Researcher: The target is a phage protein from bacteria.

Target sequence: MELHELVIEMKLLERRLTLYEEKYGILSEDFYEALMAGKLSRFDEYDETRTDFTRWKGIYETWKRRKKEYDQKLKQQEITEVLRFQPAY

Starting binder: DELVRKLLEAAENNPDFSDENRELVYGIIEIVQELEEAGMSPAEVRRIIRAVIEDLFSEAPADDEEDIELARSLQRILQ

Modelled complex:
Amino acid sequence: MELHELVIEMKLLERRLTLYEEKYGILSEDFYEALMAGKLSRFDEYDETRTDFTRWKGIYETWKRRKKEYDQKLKQQEITEVLRFQPAY
Amino acid sequence: DELVRKLLEAAENNPDFSDENRELVYGIIEIVQELEEAGMSPAEVRRIIRAVIEDLFSEAPADDEEDIELARSLQRILQ
């Protein structure tokens, strides 16, 4: 997958994450840390938070995998070779 | 323009889509518009968005009906 396509995918994932961040008032990284530490289990009794937290977790885990791919690709390339620039005429 | 119209119709005519999946479609629309404004051809825009969608849904569970339906709708639009 090309770097530009990976950037686009990550931006789409971030829009989905922002929906949950705005709804629940906390950033995805902090949500994920609390969830994985078992601090949010009392919210399992509500259908809404159970569904939302499952989706939020999955989206954030995918975002992290794509960020790792992005970091590896950029680390192995010269930014002058991967920077997209098409002059307007 | 035709792509944007079809995507918008998909987002608005599927009342069973979750807010997150509807937001995904709106995000795709914005990216299509940005790429077209940057001068990219409609064929290249379709190619990029198709590649992104295929990768985005490559890890989706096979039993997630909403994700399956969304992926099918997007693939049909992007063919």
């Amino acid at each position: 997958m090309e770097l530009h396509e990976l950037v686009i995918e990550m931006k789409l994932l971030e829009r989905r994450l922002t929906l949950y961040e705005e709804k629940y008032g906390i950033l995805s990284e902090d949500f994920y840390e609390a969830l994985m530490a078992g601090k949010l289990s009392r919210f399992d009794e509500y259908d809404e938070t159970r569904t939302d937290f499952t989706r939020w977790k999955g989206i954030y885990e995918t975002w992290k995998r794509r960020k790792k791919e992005y970091d590896q690709k950029l680390k192995q390339q010269e930014i002058t070779e991967v920077l997209r620039f098409q002059p307007a005429y | 323009d035709e792509l944007v119209r079809k995507l918008l119709e998909a987002a608005e005519n599927n009342p069973d889509f979750s807010d997150e999946n509807r937001e995904l479609v709106y995000g795709i629309i914005e990216i299509v518009q940005e790429l077209e404004e940057a001068g990219m051809s409609p064929a290249e825009v379709r190619r990029i968005i198709r590649a992104v969608i295929e990768d985005l849904f490559s890890e989706a569970p096979a039993d997630d009906e909403e994700d399956i339906e969304l992926a099918r709708s997007l693939q049909r639009i992007l063919q």

Every structure and binding effect here is computed, not measured.

Do D19V, L24E and I48Y together cost us any binding?

Modeller: Yes, predicted binding falls sharply, and no reliable pose emerges. The binder's Leu24, on helix 2, rests against the target's Leu12 and Arg16. Burying a charge there is probably costly, though the other changes may contribute.

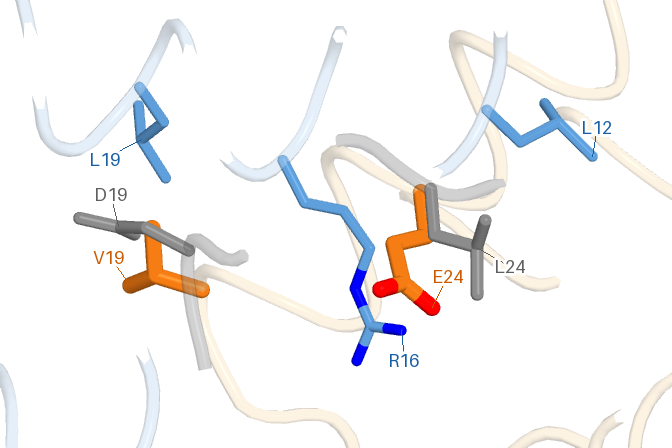
L24E and D19V overlaid on the earlier pose near the target's Leu12, Arg16 and Leu19, with old side chains gray, new ones orange and target residues blue. Dashes in these pictures mark polar contacts in a single prediction; some don't hold up in repeat predictions, and the text doesn't count them.

Researcher: In what direction, if any, would D19K with E20S move binding?

Modeller: Downward, in the prediction. The binder's Glu20, on helix 2, forms salt bridges with the target's Arg16 and Arg55 and a hydrogen bond to its Tyr20. Serine manages only a hydrogen bond to Arg16. Position 19 stays peripheral, so the missing acid at 20 is the likelier cause.

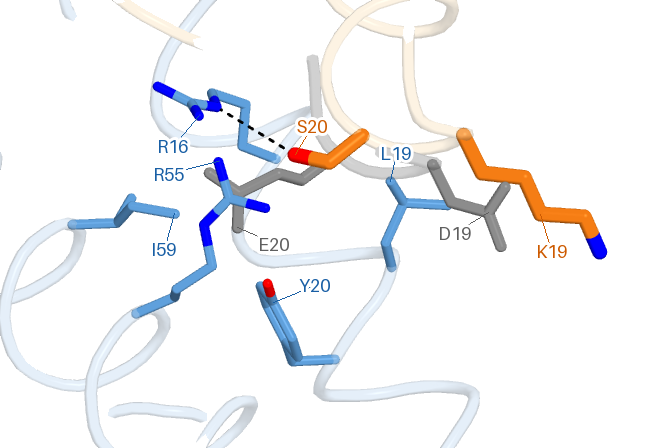
E20S and D19K beside the target's Arg16, Tyr20 and Arg55.

Researcher: Is the variant with E30D, V52N and E59D worse at binding than the baseline?

Modeller: Yes, it is predicted to be far worse, with no dependable pose. Both acids keep their charge, so I suspect V52N, which puts a polar amide where helix 3 packs against the target's Glu5, Ile8 and Glu9.

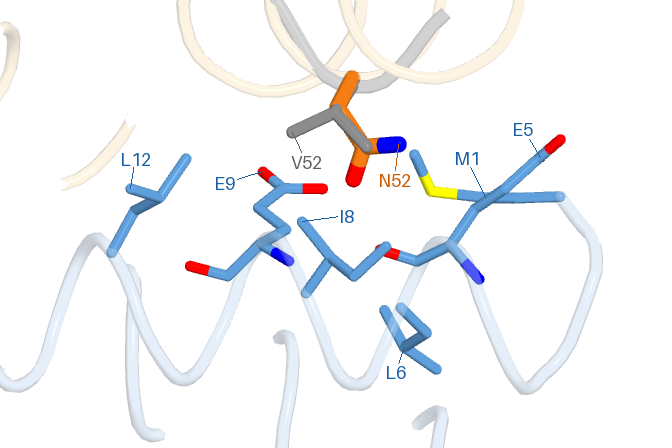
V52N overlaid on the earlier pose near the target's Glu5, Ile8 and Glu9.

Researcher: Do E23A, L24D, I28K and L56T make a weaker binder?

Modeller: Yes, a much weaker one is predicted, and its placement is uncertain. The binder's Leu24, Ile28 and Leu56 cover the target's Leu12 and Leu13, a greasy patch that polar replacements presumably suit poorly. Alanine also cannot keep the salt bridge from position 23 to the target's Arg15.

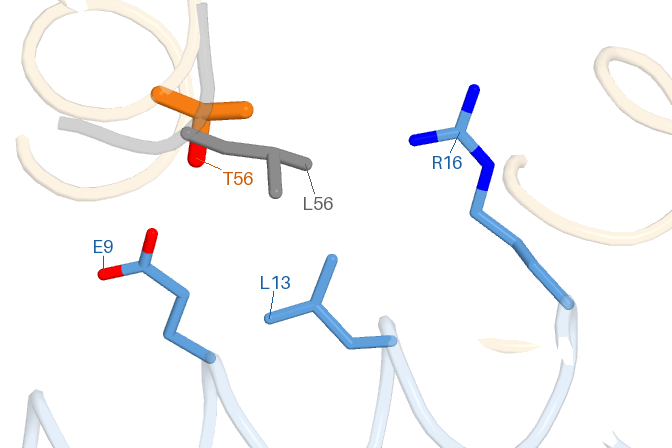
L56T overlaid on the earlier pose near the target's Glu9, Leu13 and Arg16.

Researcher: Do we lose anything with D19P, E30Q and D64S?

Modeller: No, predicted binding holds. On helix 2, Gln30 replaces a salt bridge to the target's Arg15 with a hydrogen bond, while the loop's Ser64 gives up a bridge to the target's Arg55. Neither charge seems essential, but the baseline stays.

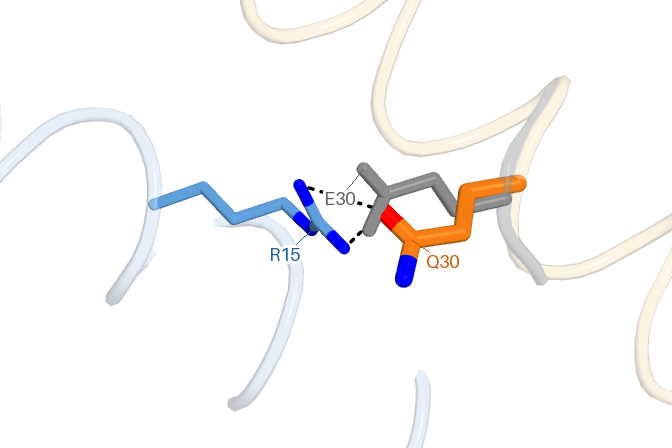
E30Q beside the target's Arg15.

Researcher: Which way would E20D with D55R move binding?

Modeller: Upward, as modelled, and this becomes the baseline. The binder's Asp20 keeps both salt bridges and the hydrogen bond. On helix 3, its Asp55 sat close to the target's Glu9, acid against acid. Arginine instead pairs with the target's Glu9 and Glu69, although it now faces a like charge in Arg66. Relieving the acid repulsion may help, but neither change appears alone.

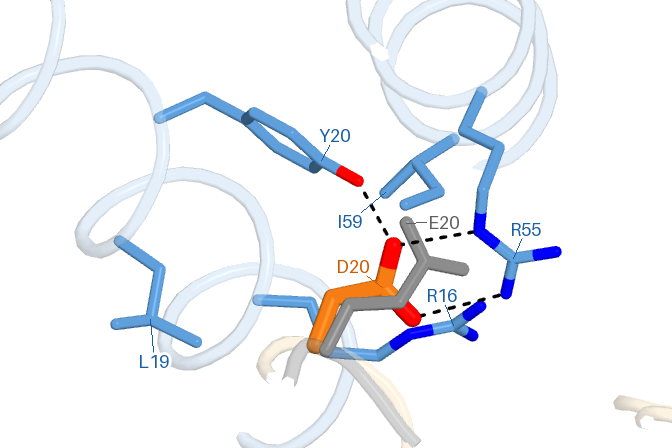
E20D among the target's Arg16, Tyr20 and Arg55.

Researcher: Is the variant with L35M, I49F, A51R and E59D worse than that baseline?

Modeller: No, it is predicted to be better, and all four carry forward. The binder's Met35 and Phe49 add hydrophobic contact with the target's Ile8, and its Arg51 takes over from its Arg47 in pairing with the target's Glu5. In the loop, Asp59 keeps the bridges to the target's Arg65 and Arg66 and adds a hydrogen bond to Thr62. The credit cannot be divided.

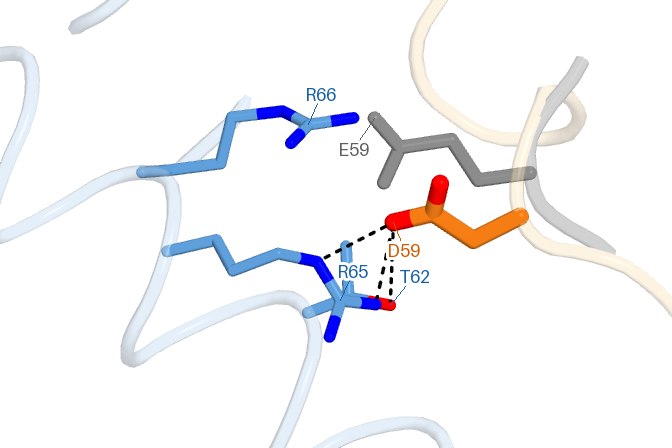
E59D beside the target's Thr62, Arg65 and Arg66.

Researcher: Would R51A with R55S weaken the binder?

Modeller: No, the prediction is about equivalent, so the baseline stands. Both arginines' salt bridges go, but the binder's Arg47 returns to the target's Glu5, and its Ser55 hydrogen-bonds to the target's Glu9 and Arg66. Those substitutes may compensate.

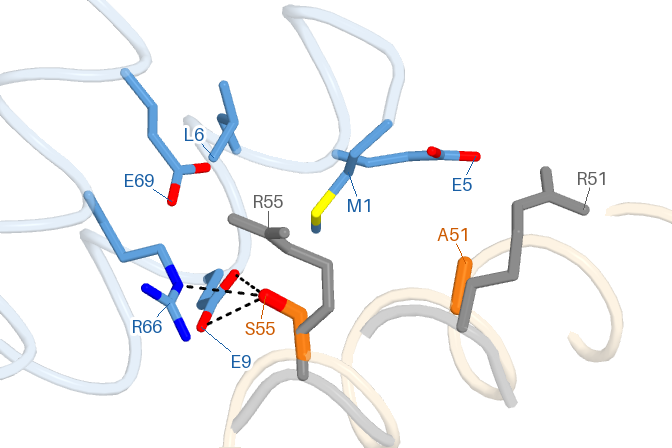
R55S and R51A near the target's Glu5, Glu9, Arg66 and Glu69.

Researcher: Do N21L, E34Q and D63E cost us binding?

Modeller: No, predicted binding improves, making this the baseline. On helix 2, Leu21 packs against the target's Arg55, where asparagine made a hydrogen bond; arginine's long hydrocarbon stem can suit a leucine. The binder's Glu66 also gains a bridge to that arginine. Positions 34 and 63 make no lasting contact, though they could act indirectly.

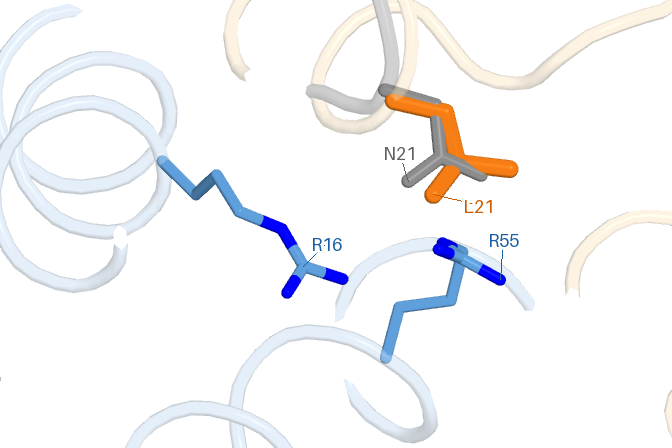
N21L near the target's Arg16 and Arg55.

Researcher: Where would L24W, I31L and V52R take binding?

Modeller: Steeply downward in the prediction, with no trustworthy pose. These binder positions normally cover the target's Ile8 and Leu12. Tryptophan and arginine may be too bulky for that close fit.

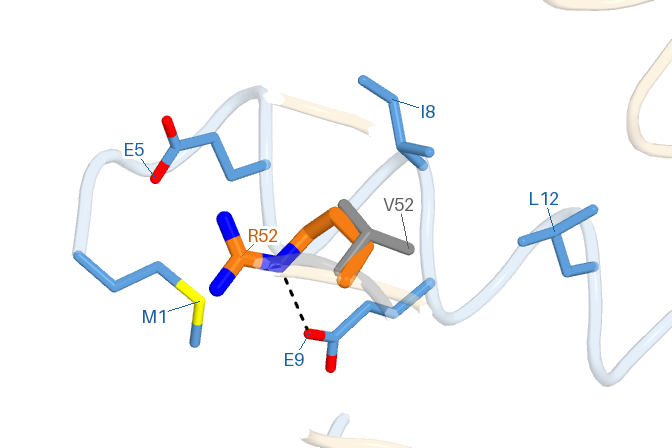
V52R near the target's Ile8, Glu9 and Leu12.

Researcher: Is the variant with D20W, L21W and E23K worse than the baseline?

Modeller: Yes, far worse, as computed. The binder's Trp20 still touches the target's Arg16 and Arg55 but cannot form salt bridges, and its Trp21 makes no stable contact. Its Lys23 loses the bridge to the target's Arg15. Stripping two acids from this arginine-rich surface probably explains much of the drop.

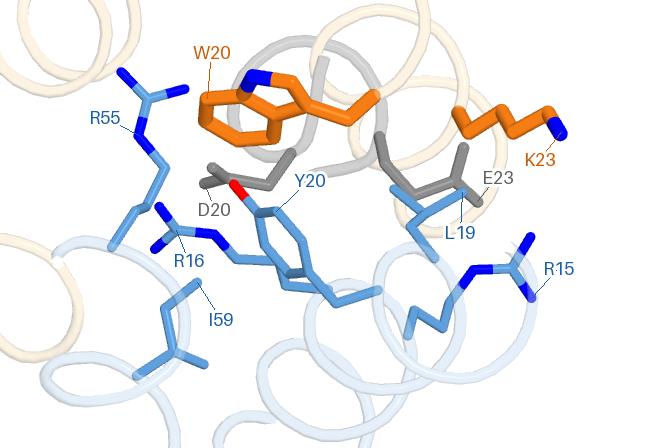
D20W and E23K near the target's Arg15, Arg16 and Arg55.

Researcher: Do D20E, I28S, E30R and D59G give a weaker binder?

Modeller: Yes, much weaker by prediction. The binder's Glu20 preserves the aspartate's contacts, which points to the other changes. Its Ser28 only grazes the target's Leu12, its Arg30 puts a positive charge beside the target's Arg15, and its Gly59 abandons the target's Arg65 and Arg66.

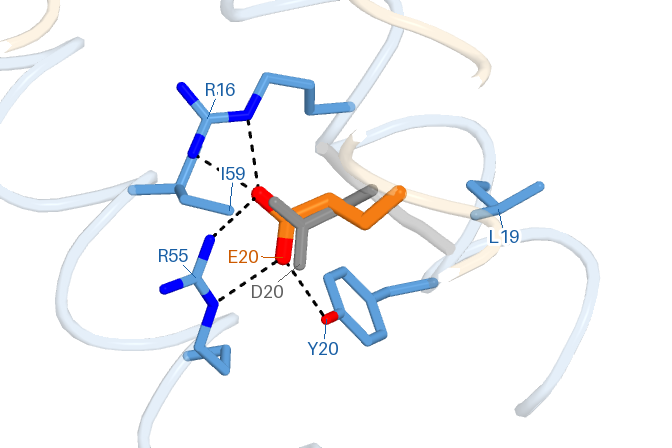
D20E among the target's Arg16, Tyr20 and Arg55.

Researcher: Is there a cost to S18D, G27Q, R55N and D59W?

Modeller: Yes, a large predicted loss. The binder's Asp18 gains a bridge to the target's Arg55, and its Gln27 packs against the target's Leu12 and Arg15. But its Asn55 retains only the target's Met1, and its Trp59 leaves the target's Arg65 and Arg66 for other contacts. The lost salt bridges plausibly outweigh the gains.

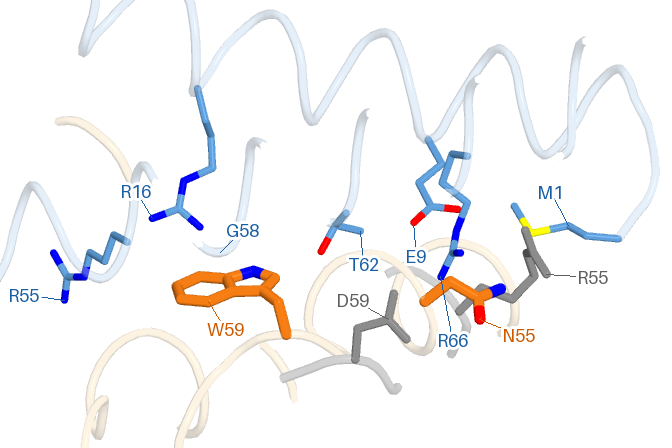
R55N and D59W near the target's Met1, Glu9, Arg55 and Arg66.

Researcher: In what direction would D19S with D20A shift binding?

Modeller: Far downward, the prediction says. The binder's Ala20 still touches the target's Arg16 and Tyr20 but makes no salt bridge or hydrogen bond, while its Ser19 loosens contact with the target's Leu19. This again suggests that position 20 needs an acid.

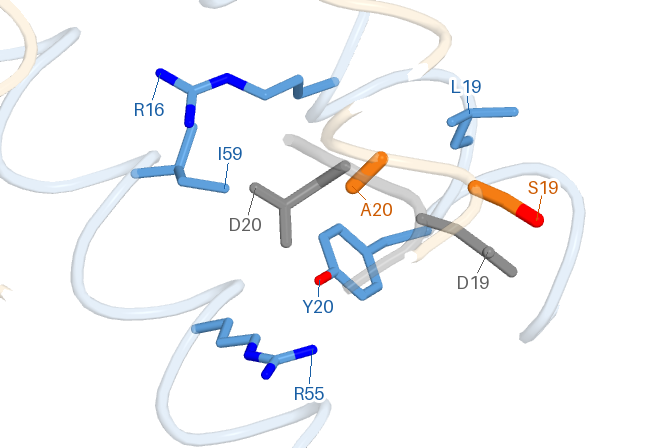
D20A and D19S near the target's Arg16, Leu19, Tyr20 and Arg55.

Researcher: Does G27Q with R55G bind worse than the baseline?

Modeller: Yes, much worse in the model. The binder's Gln27 rests against the target's Arg15, but its Gly55 keeps only a backbone hydrogen bond to the target's Arg66. Unlike the earlier serine, glycine offers the target's Glu9 no side-chain partner, and it may also loosen helix 3.

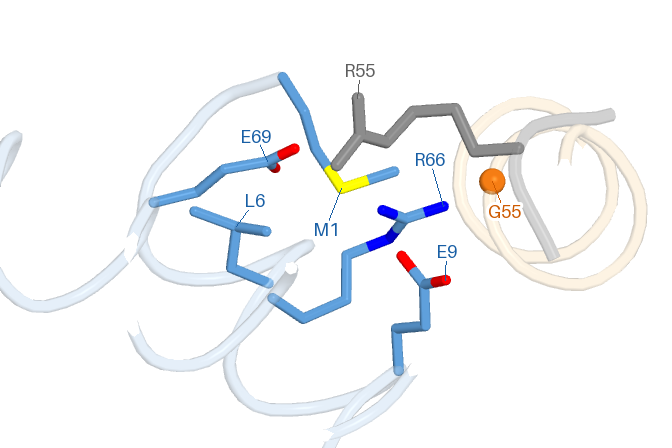
R55G near the target's Glu9, Arg66 and Glu69.

Researcher: Would R51I with V52I make a weaker binder?

Modeller: No, the predicted binding is equivalent, and we keep the baseline. On helix 3, Ile52 packs against the target's Ile8 and Glu9 as valine does. The bridge from position 51 to the target's Glu5 again looks dispensable.

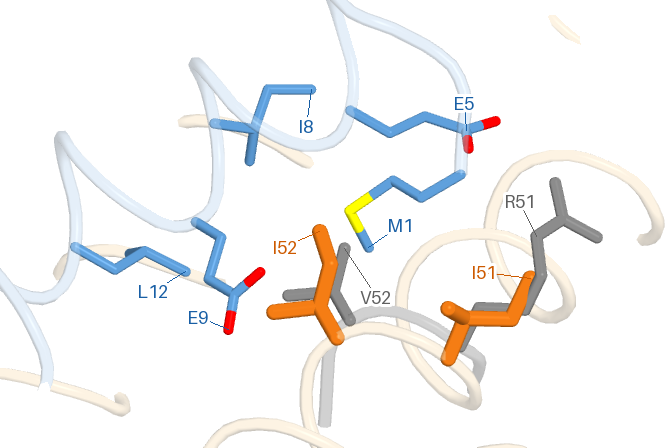
V52I and R51I near the target's Glu5, Ile8 and Glu9.

Researcher: Do D20E, L21N and R55S cost us anything?

Modeller: Yes, a great deal of predicted binding. The binder's Asn21 hardly reaches the target's Arg55, and its Ser55 trades salt bridges for hydrogen bonds, while its Glu20 keeps the aspartate's contacts. Since R55S was tolerated in an earlier combination, the contacts don't fully explain a drop this large.

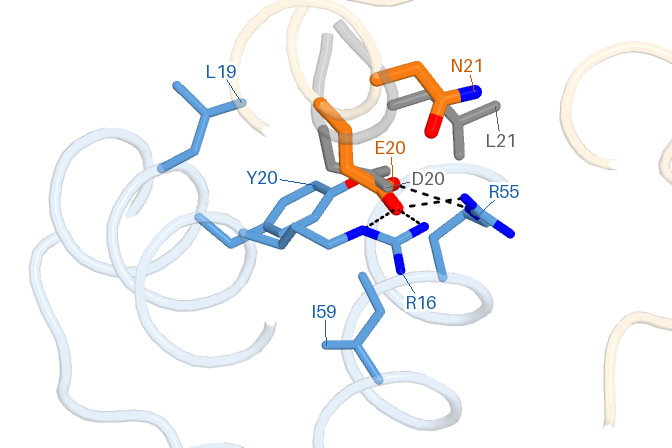
D20E and L21N near the target's Arg16, Tyr20 and Arg55.

Researcher: Which way would D19L with D67T move binding?

Modeller: Downward, as computed. The binder's Leu19 touches the target's Leu19 just as aspartate did. On helix 4, Thr67 loses the bridge to the target's Arg55, and the binder's Asp20 loses its own bridge there too. Disturbing that cluster of acids is a plausible cause.

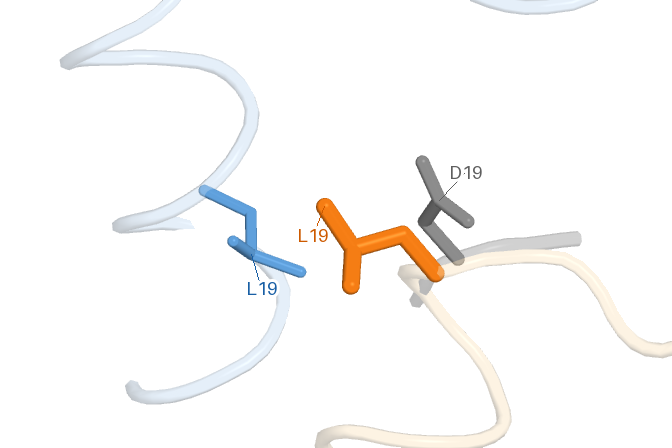
D19L beside the target's Leu19.

Researcher: Which design is best overall, and what does this target want?

Modeller: The best carries E20D, N21L, E34Q, L35M, I49F, A51R, D55R, E59D and D63E. It is predicted to bind far better than the start, with a confidently modelled interface.

Final binder: DELVRKLLEAAENNPDFSDDLRELVYGIIEIVQQMEEAGMSPAEVRRIFRRVIERLFSDAPAEDEEDIELARSLQRILQ

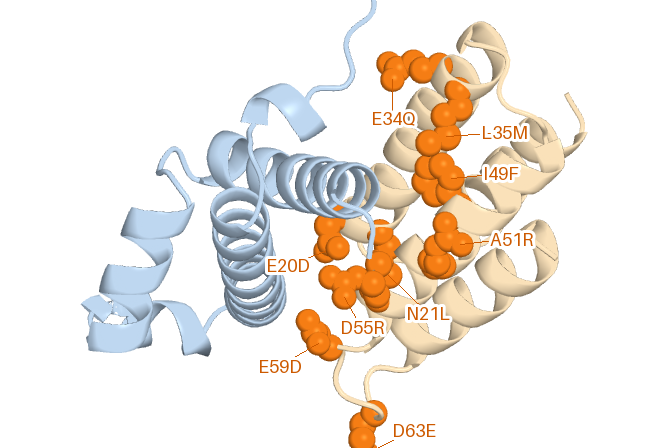
The final complex, with the target pale blue, the binder pale orange and side chains that differ from the start as orange spheres.

The predictions favor a hydrophobic center flanked by matched charges, although grouped changes leave individual contributions uncertain. The binder's Leu24, Ile28, Ile31, Phe49 and Leu56, with valine or isoleucine at 52, cover the target's Ile8, Leu12 and Leu13.

For the target's arginines, the predictions favor binder acids: at 20 for Arg16 and Arg55, at 23 for Arg15, at 59 for Arg65 and Arg66, and at 67 for Arg55, with Leu21 packed alongside. At binder position 55, arginine complements the target's Glu9 and Glu69, while serine holds up in only one of two combinations. Binder positions 51 and 64 look more forgiving.

The predictions weigh against polar residues in the hydrophobic center, much bulkier ones at 24 or 52, positive charges facing the target's Arg15, glycine at 55, and losing the acid at 20 or 59.